Q: The target is a low-complexity protein from Pseudomonadota, possibly one domain of it.

Target sequence: MLKYLVIFLISFELKAYDEIDLAKLNDTKICINCDLSNADLGGMNLKGANLQGSSLKGSILIGTDLSYSNLEGANLSSAFIRSTNFCNSIMPDGKKSIEGCSNMEILK

Starting binder: SEELKRLLLPLVKVYPNSSLKDPQVQADYIEAQKEMIPKMSAEQLKVKVKEIKRRYGDEIKKNGSPEALELFKKIVELAQ

The predicted pose of the binder on its target:
Amino acid sequence: MLKYLVIFLISFELKAYDEIDLAKLNDTKICINCDLSNADLGGMNLKGANLQGSSLKGSILIGTDLSYSNLEGANLSSAFIRSTNFCNSIMPDGKKSIEGCSNMEILK
Amino acid sequence: SEELKRLLLPLVKVYPNSSLKDPQVQADYIEAQKEMIPKMSAEQLKVKVKEIKRRYGDEIKKNGSPEALELFKKIVELAQ
């Protein structure tokens, strides 16, 4: 039911759902199974965010802080991830990343 | 939709994400926009315009050049 509602709203009023998912992410840092495809998340502070199962396909994550985040099962296909901080993030494959860690963070 | 793509590129070069302070990171951001915008569908372009309006609308209206303001008005109109 929710899956069809999201598809329906994307077809008729994309504005409402796009804003709701981004607002949820910005306010709570929790957006599980969200559609953030082609979203511009550049430069956002998403430290510790839970994005499990979410689509970030084609999104801009340049300069975004995703340290300590949970991206397990997320879709990062074609996402722009240069200068993205993934330090201590759980990546889509379930493995922890050290990408973007400082030397002090790596030694912890 | 081709007209919208053509107008978006000059605007994003002038109004990169202001939270990106490192010049190299800003350059990477602009490069990503140059690659992403041509591949966008009509619905994706409408979402992009809403995001620009939300992030930069007040700044463009307040401090934008006449050219940037004209581009912004036309982009908003075309995305409706």

A: All structures and outcomes here are model predictions, so experiments might show something different.

Q: The first step is L20V+V25L+Y29L+E51M. Binder L20 rests on target G43 and G63, V25 on S83, and Y29 on I60 and D40, hydrogen-bonding to the latter. E51 grazes L22 and D40. Would this variant be preferred over the starting design?

A: No, the start is predicted to bind better and remains the current lead. The variant has no reliable placement. Leucine cannot make Y29's hydrogen bond, but no single substitution can be blamed.

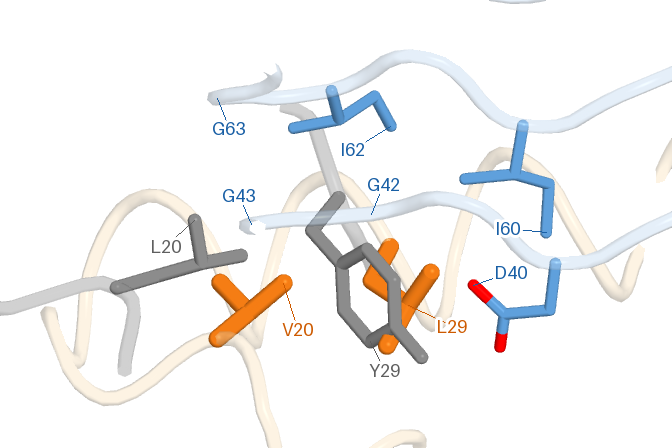
Y29L and L20V near target D40, G43, I60 and G63, with old side chains gray, new ones orange and target residues blue. Each close-up shows one of several predicted models, with close polar atoms joined by dashes; the text goes by what most predictions agree on, which may be fewer bonds.

Q: Binder loop residue N17 hydrogen-bonds to the backbone of target G42. How does N17H change predicted affinity?

A: It probably leaves it unchanged, so N17 stays. Histidine keeps the bond and leans against G42, while binder S19 gains a bond to G43's backbone. Either polar side chain seems to serve.

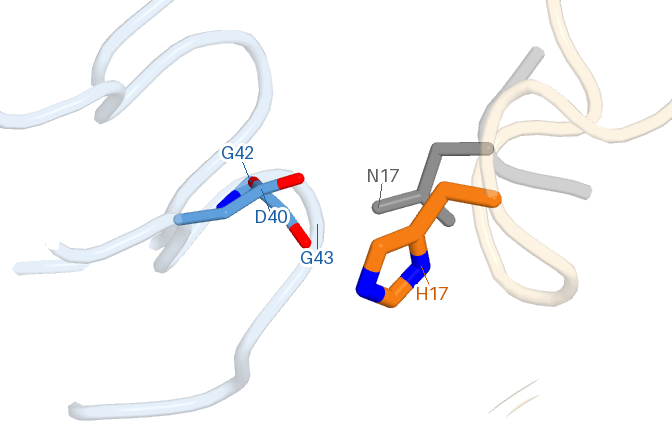
N17H beside target D40, G42 and G43.

Q: R55, in the binder's third helix, forms a salt bridge with target D40. Does R55N retain, exceed or fall short of the current lead's binding?

A: It retains it in the model, and is not adopted. Asparagine makes no lasting contact, suggesting that this bridge is dispensable.

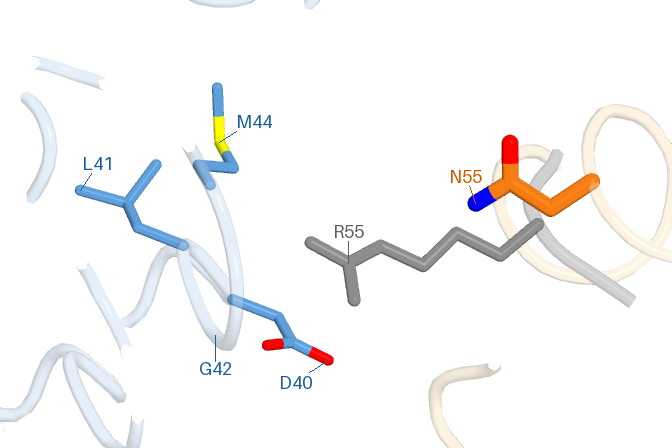
R55N with target D40, G42 and M44.

Q: M36, in the binder's second helix, lies against target I60 and F80. Which way does M36H shift affinity?

A: Neither way, by prediction, so methionine stays. Histidine keeps both contacts, touches N38 and hydrogen-bonds to G58's backbone. The new bond may only repay the cost of burying a polar ring.

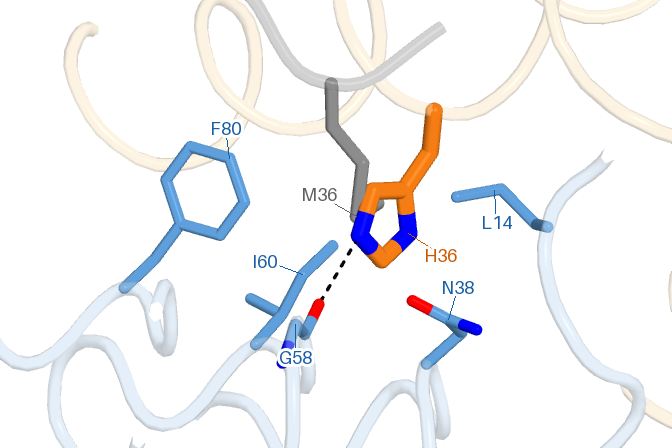
M36H among target N38, G58, I60 and F80.

Q: Binder S19 brushes target G43, D28 touches I62 and pairs with R82, Q33 touches I60, and M36 covers I60 and F80. Does S19G+D28A+Q33L+M36Q compromise recognition?

A: Yes, predicted recognition suffers, and the set is dropped. No dependable complex emerges. Alanine cannot form the salt bridge to R82, which may contribute, but the substitutions cannot be separated.

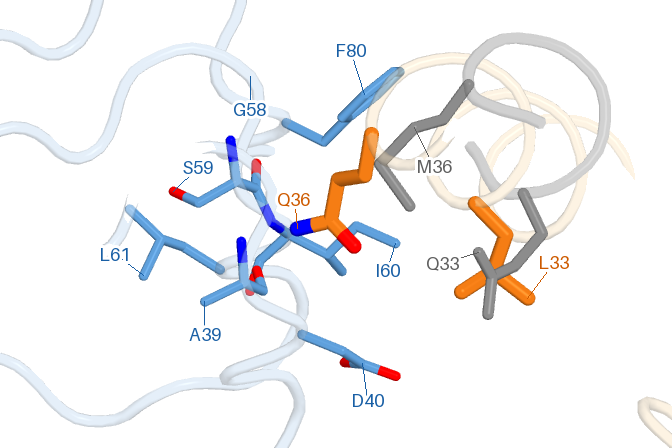
M36Q and Q33L overlaid on the earlier pose, near target D40, I60 and F80.

Q: Binder V25 meets target S83, A32 and E35 sit against F80, and E43 has no stable partner. Would V25P+A32Q+E35K+E43Q be preferred?

A: No, the current lead is expected to bind better and stays. The variant's position is uncertain. Proline could disturb the second helix, or glutamine could crowd F80, though neither is tested alone.

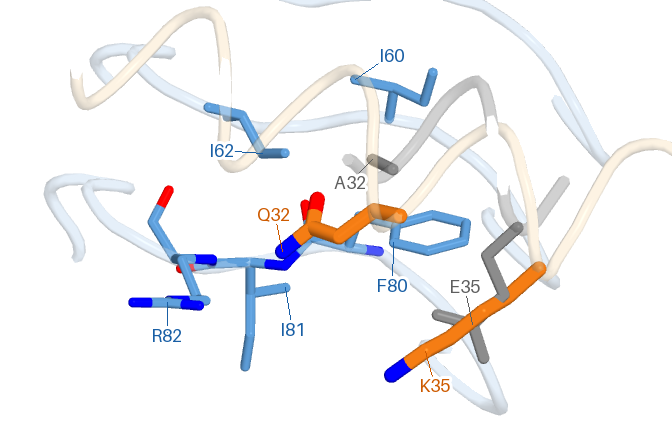
A32Q and E35K overlaid on the earlier pose, near target I60, F80 and R82.

Q: What does M36R do to affinity, replacing the binder methionine on target I60 and F80?

A: Probably nothing, by prediction, so M36 remains. Arginine keeps both contacts, touches N38 and hydrogen-bonds to its backbone. Its hydrocarbon stem plausibly stands in for methionine.

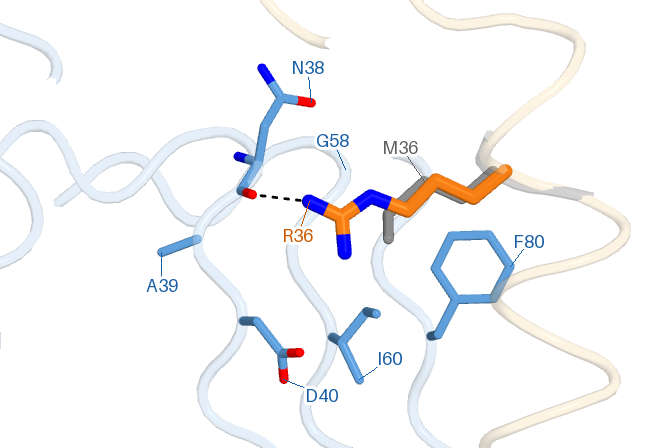
M36R with target N38, I60 and F80.

Q: V47, in the binder's third helix, only skims target D18. Does V47L match, exceed or trail the current lead?

A: It far exceeds it in predicted binding and becomes the current lead. Leucine nestles against target Y17 and E19. Binder M36 and K39 also gain contact with target L14, K39 through a backbone-to-backbone hydrogen bond as well. Leucine's extra reach may help settle this stretch of the target against the binder.

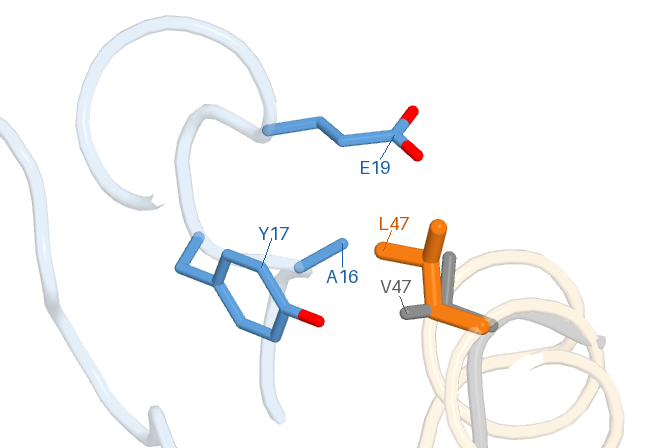
V47L near target A16, Y17 and E19, with the old binder overlaid on the new pose.

Q: Binder Y29, in the second helix, touches target I60 and D40 and hydrogen-bonds to D40. In which direction does Y29H move affinity?

A: Upward in the model, and H29 joins the current lead. Histidine keeps the bond and packing with D40 but leaves I60, and binder Q33 loses a hydrogen bond to D40. A smaller ring may fit better beside the aspartate, but the contacts alone do not explain the gain.

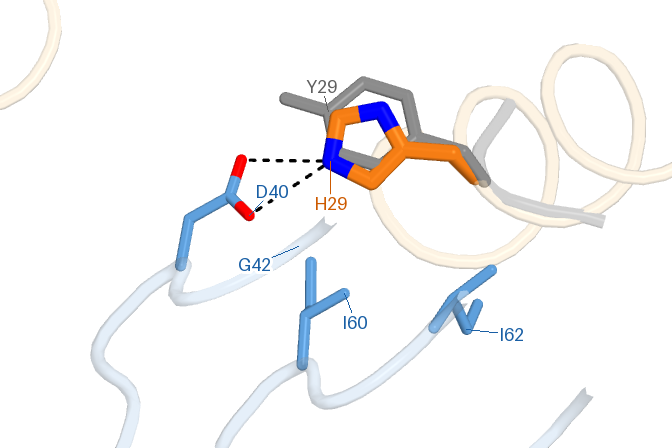
Y29H beside target D40, I60 and I62.

Q: Binder K48, in the third helix, makes a salt bridge with target D40. Does K48E impair recognition?

A: Yes, severely in the prediction, so lysine stays. The variant finds no convincing pose. Glutamate likely turns attraction to D40 into repulsion.

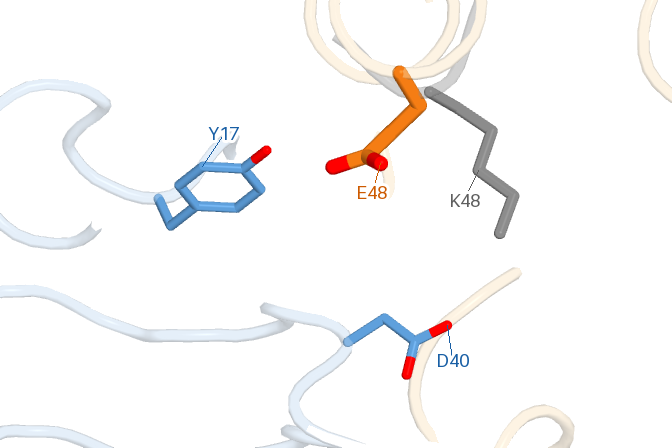
K48E overlaid on the earlier pose, with target Y17 and D40.

Q: Binder loop residue S19 now rests on target G43. Would S19N be favored over the current lead?

A: No, neither is predicted to bind better, and serine stays. Asparagine makes the same contact, so either small polar residue appears adequate.

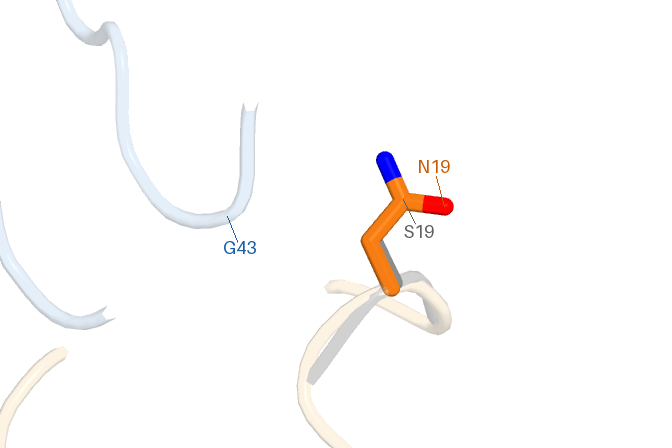
S19N next to target G43.

Q: Binder L47 sits against target Y17 and E19. How does L47M affect affinity?

A: It probably lowers it sharply, and leucine is kept. The modelled binder shifts, with methionine on target I20 and L22. Binder Q33 gains contact with I60 and Q44 bonds to S37 and N38, but M36 loses L14 and F80, and K39 loses its backbone bond to L14. Since valine also does much worse, leucine's combination of length and branching seems to matter.

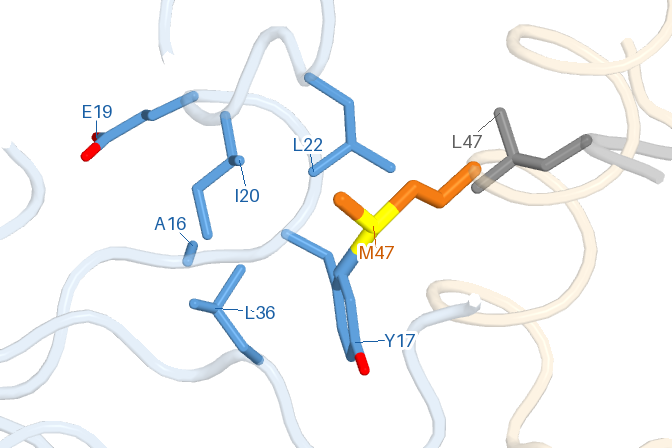
L47M among target Y17, E19, I20 and L22.

Q: Binder M36 now touches target L14, N38, I60 and F80. Does M36W retain, exceed or fall short of the current lead's binding?

A: It falls far short in the prediction and is discarded. No trustworthy pose results. Histidine and arginine are tolerated in the starting design, so tryptophan's bulk is the likely problem, especially with L14 now adjacent.

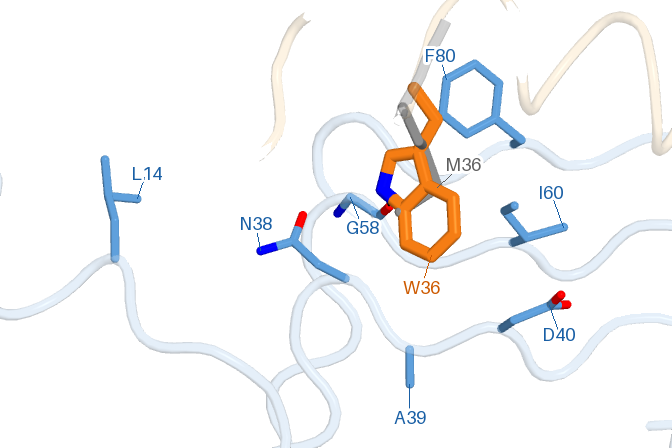
M36W with target L14, N38, I60 and F80.

Q: Binder H29 lies against target D40 and hydrogen-bonds to it. Which way does H29K shift affinity?

A: Steeply downward in the model, so histidine stays. The variant cannot be placed with confidence. Tyrosine and histidine both offer a rigid ring with a hydrogen-bond donor, which a flexible lysine apparently cannot replace despite its complementary charge.

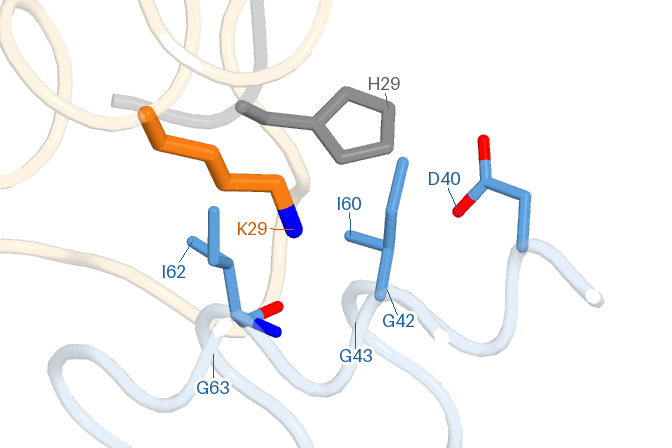
H29K overlaid on the earlier pose, near target D40, G42 and I60.

Q: Binder K39 touches target L14 and shares a backbone hydrogen bond with it, while P10, A27 and Y56 have no lasting target contacts. Does P10A+A27K+K39R+Y56F compromise recognition?

A: No, predicted recognition improves, and this becomes the current lead. R39 keeps both L14 interactions, and the other three still make no steady contact. Binder E51 moves from the like-charged D40 onto target L22, and R55 meets M44 and bonds to G42's backbone, although binder S41 loses its bonds to L14. Less repulsion or a steadier first helix without proline might help, but no substitution can be singled out.

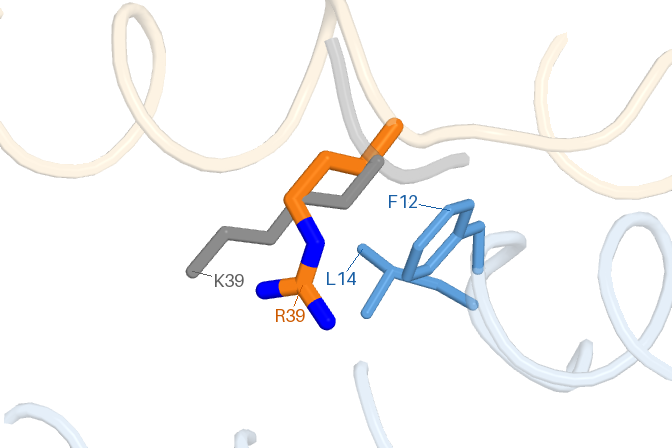
K39R beside target F12 and L14.

Q: In this background, binder K48 still pairs with target D40. Would K48E be preferred here?

A: No, the current lead is predicted to bind far better and stays. The binder shifts, leaving E48 in faint contact with target F8 and S11. Binder D28 loses its bridge to R82, and M36 loses L14. Repulsion from D40 is again the likely cause.

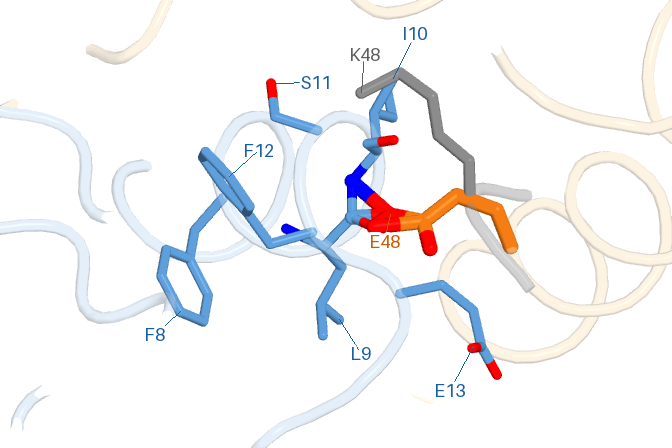
K48E near target F8 and S11, with the old binder overlaid on the new pose.

Q: Which design is best overall?

A: The one carrying P10A+A27K+Y29H+K39R+V47L+Y56F. It is predicted to bind far better than the start, with a confidently modelled interface.

Final binder: SEELKRLLLALVKVYPNSSLKDPQVQKDHIEAQKEMIPRMSAEQLKLKVKEIKRRFGDEIKKNGSPEALELFKKIVELAQ

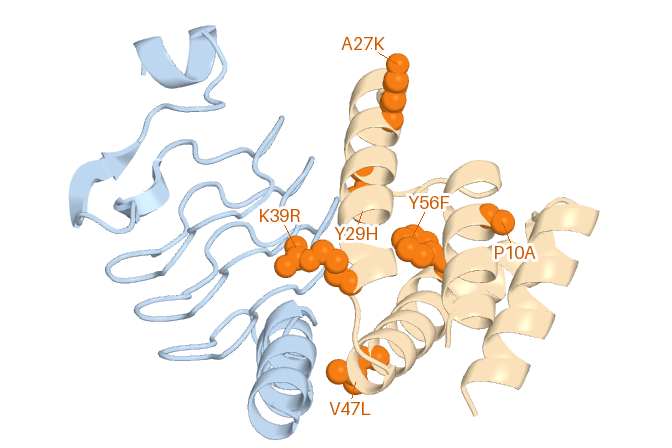
The final complex, with the target pale blue, the binder pale orange and side chains that differ from the start as orange spheres.

Q: What does this target want from a binder?

A: The predictions favor leucine at binder 47 against target Y17 and E19. Around target D40, they favor lysine at 48 and a hydrogen-bonding ring at 29, histidine over tyrosine. Binder 36 suits a moderately sized side chain such as methionine among target L14, N38, I60 and F80, while 17 and 19 accept polar alternatives along the target's glycine loop.

The final model also pairs binder D28 with target R82, K50 with E19 and R39's backbone with L14, and sets A32 against I60 and F80, though none is tested alone. The predictions argue against glutamate at 48, lysine at 29, tryptophan at 36, and valine or methionine at 47.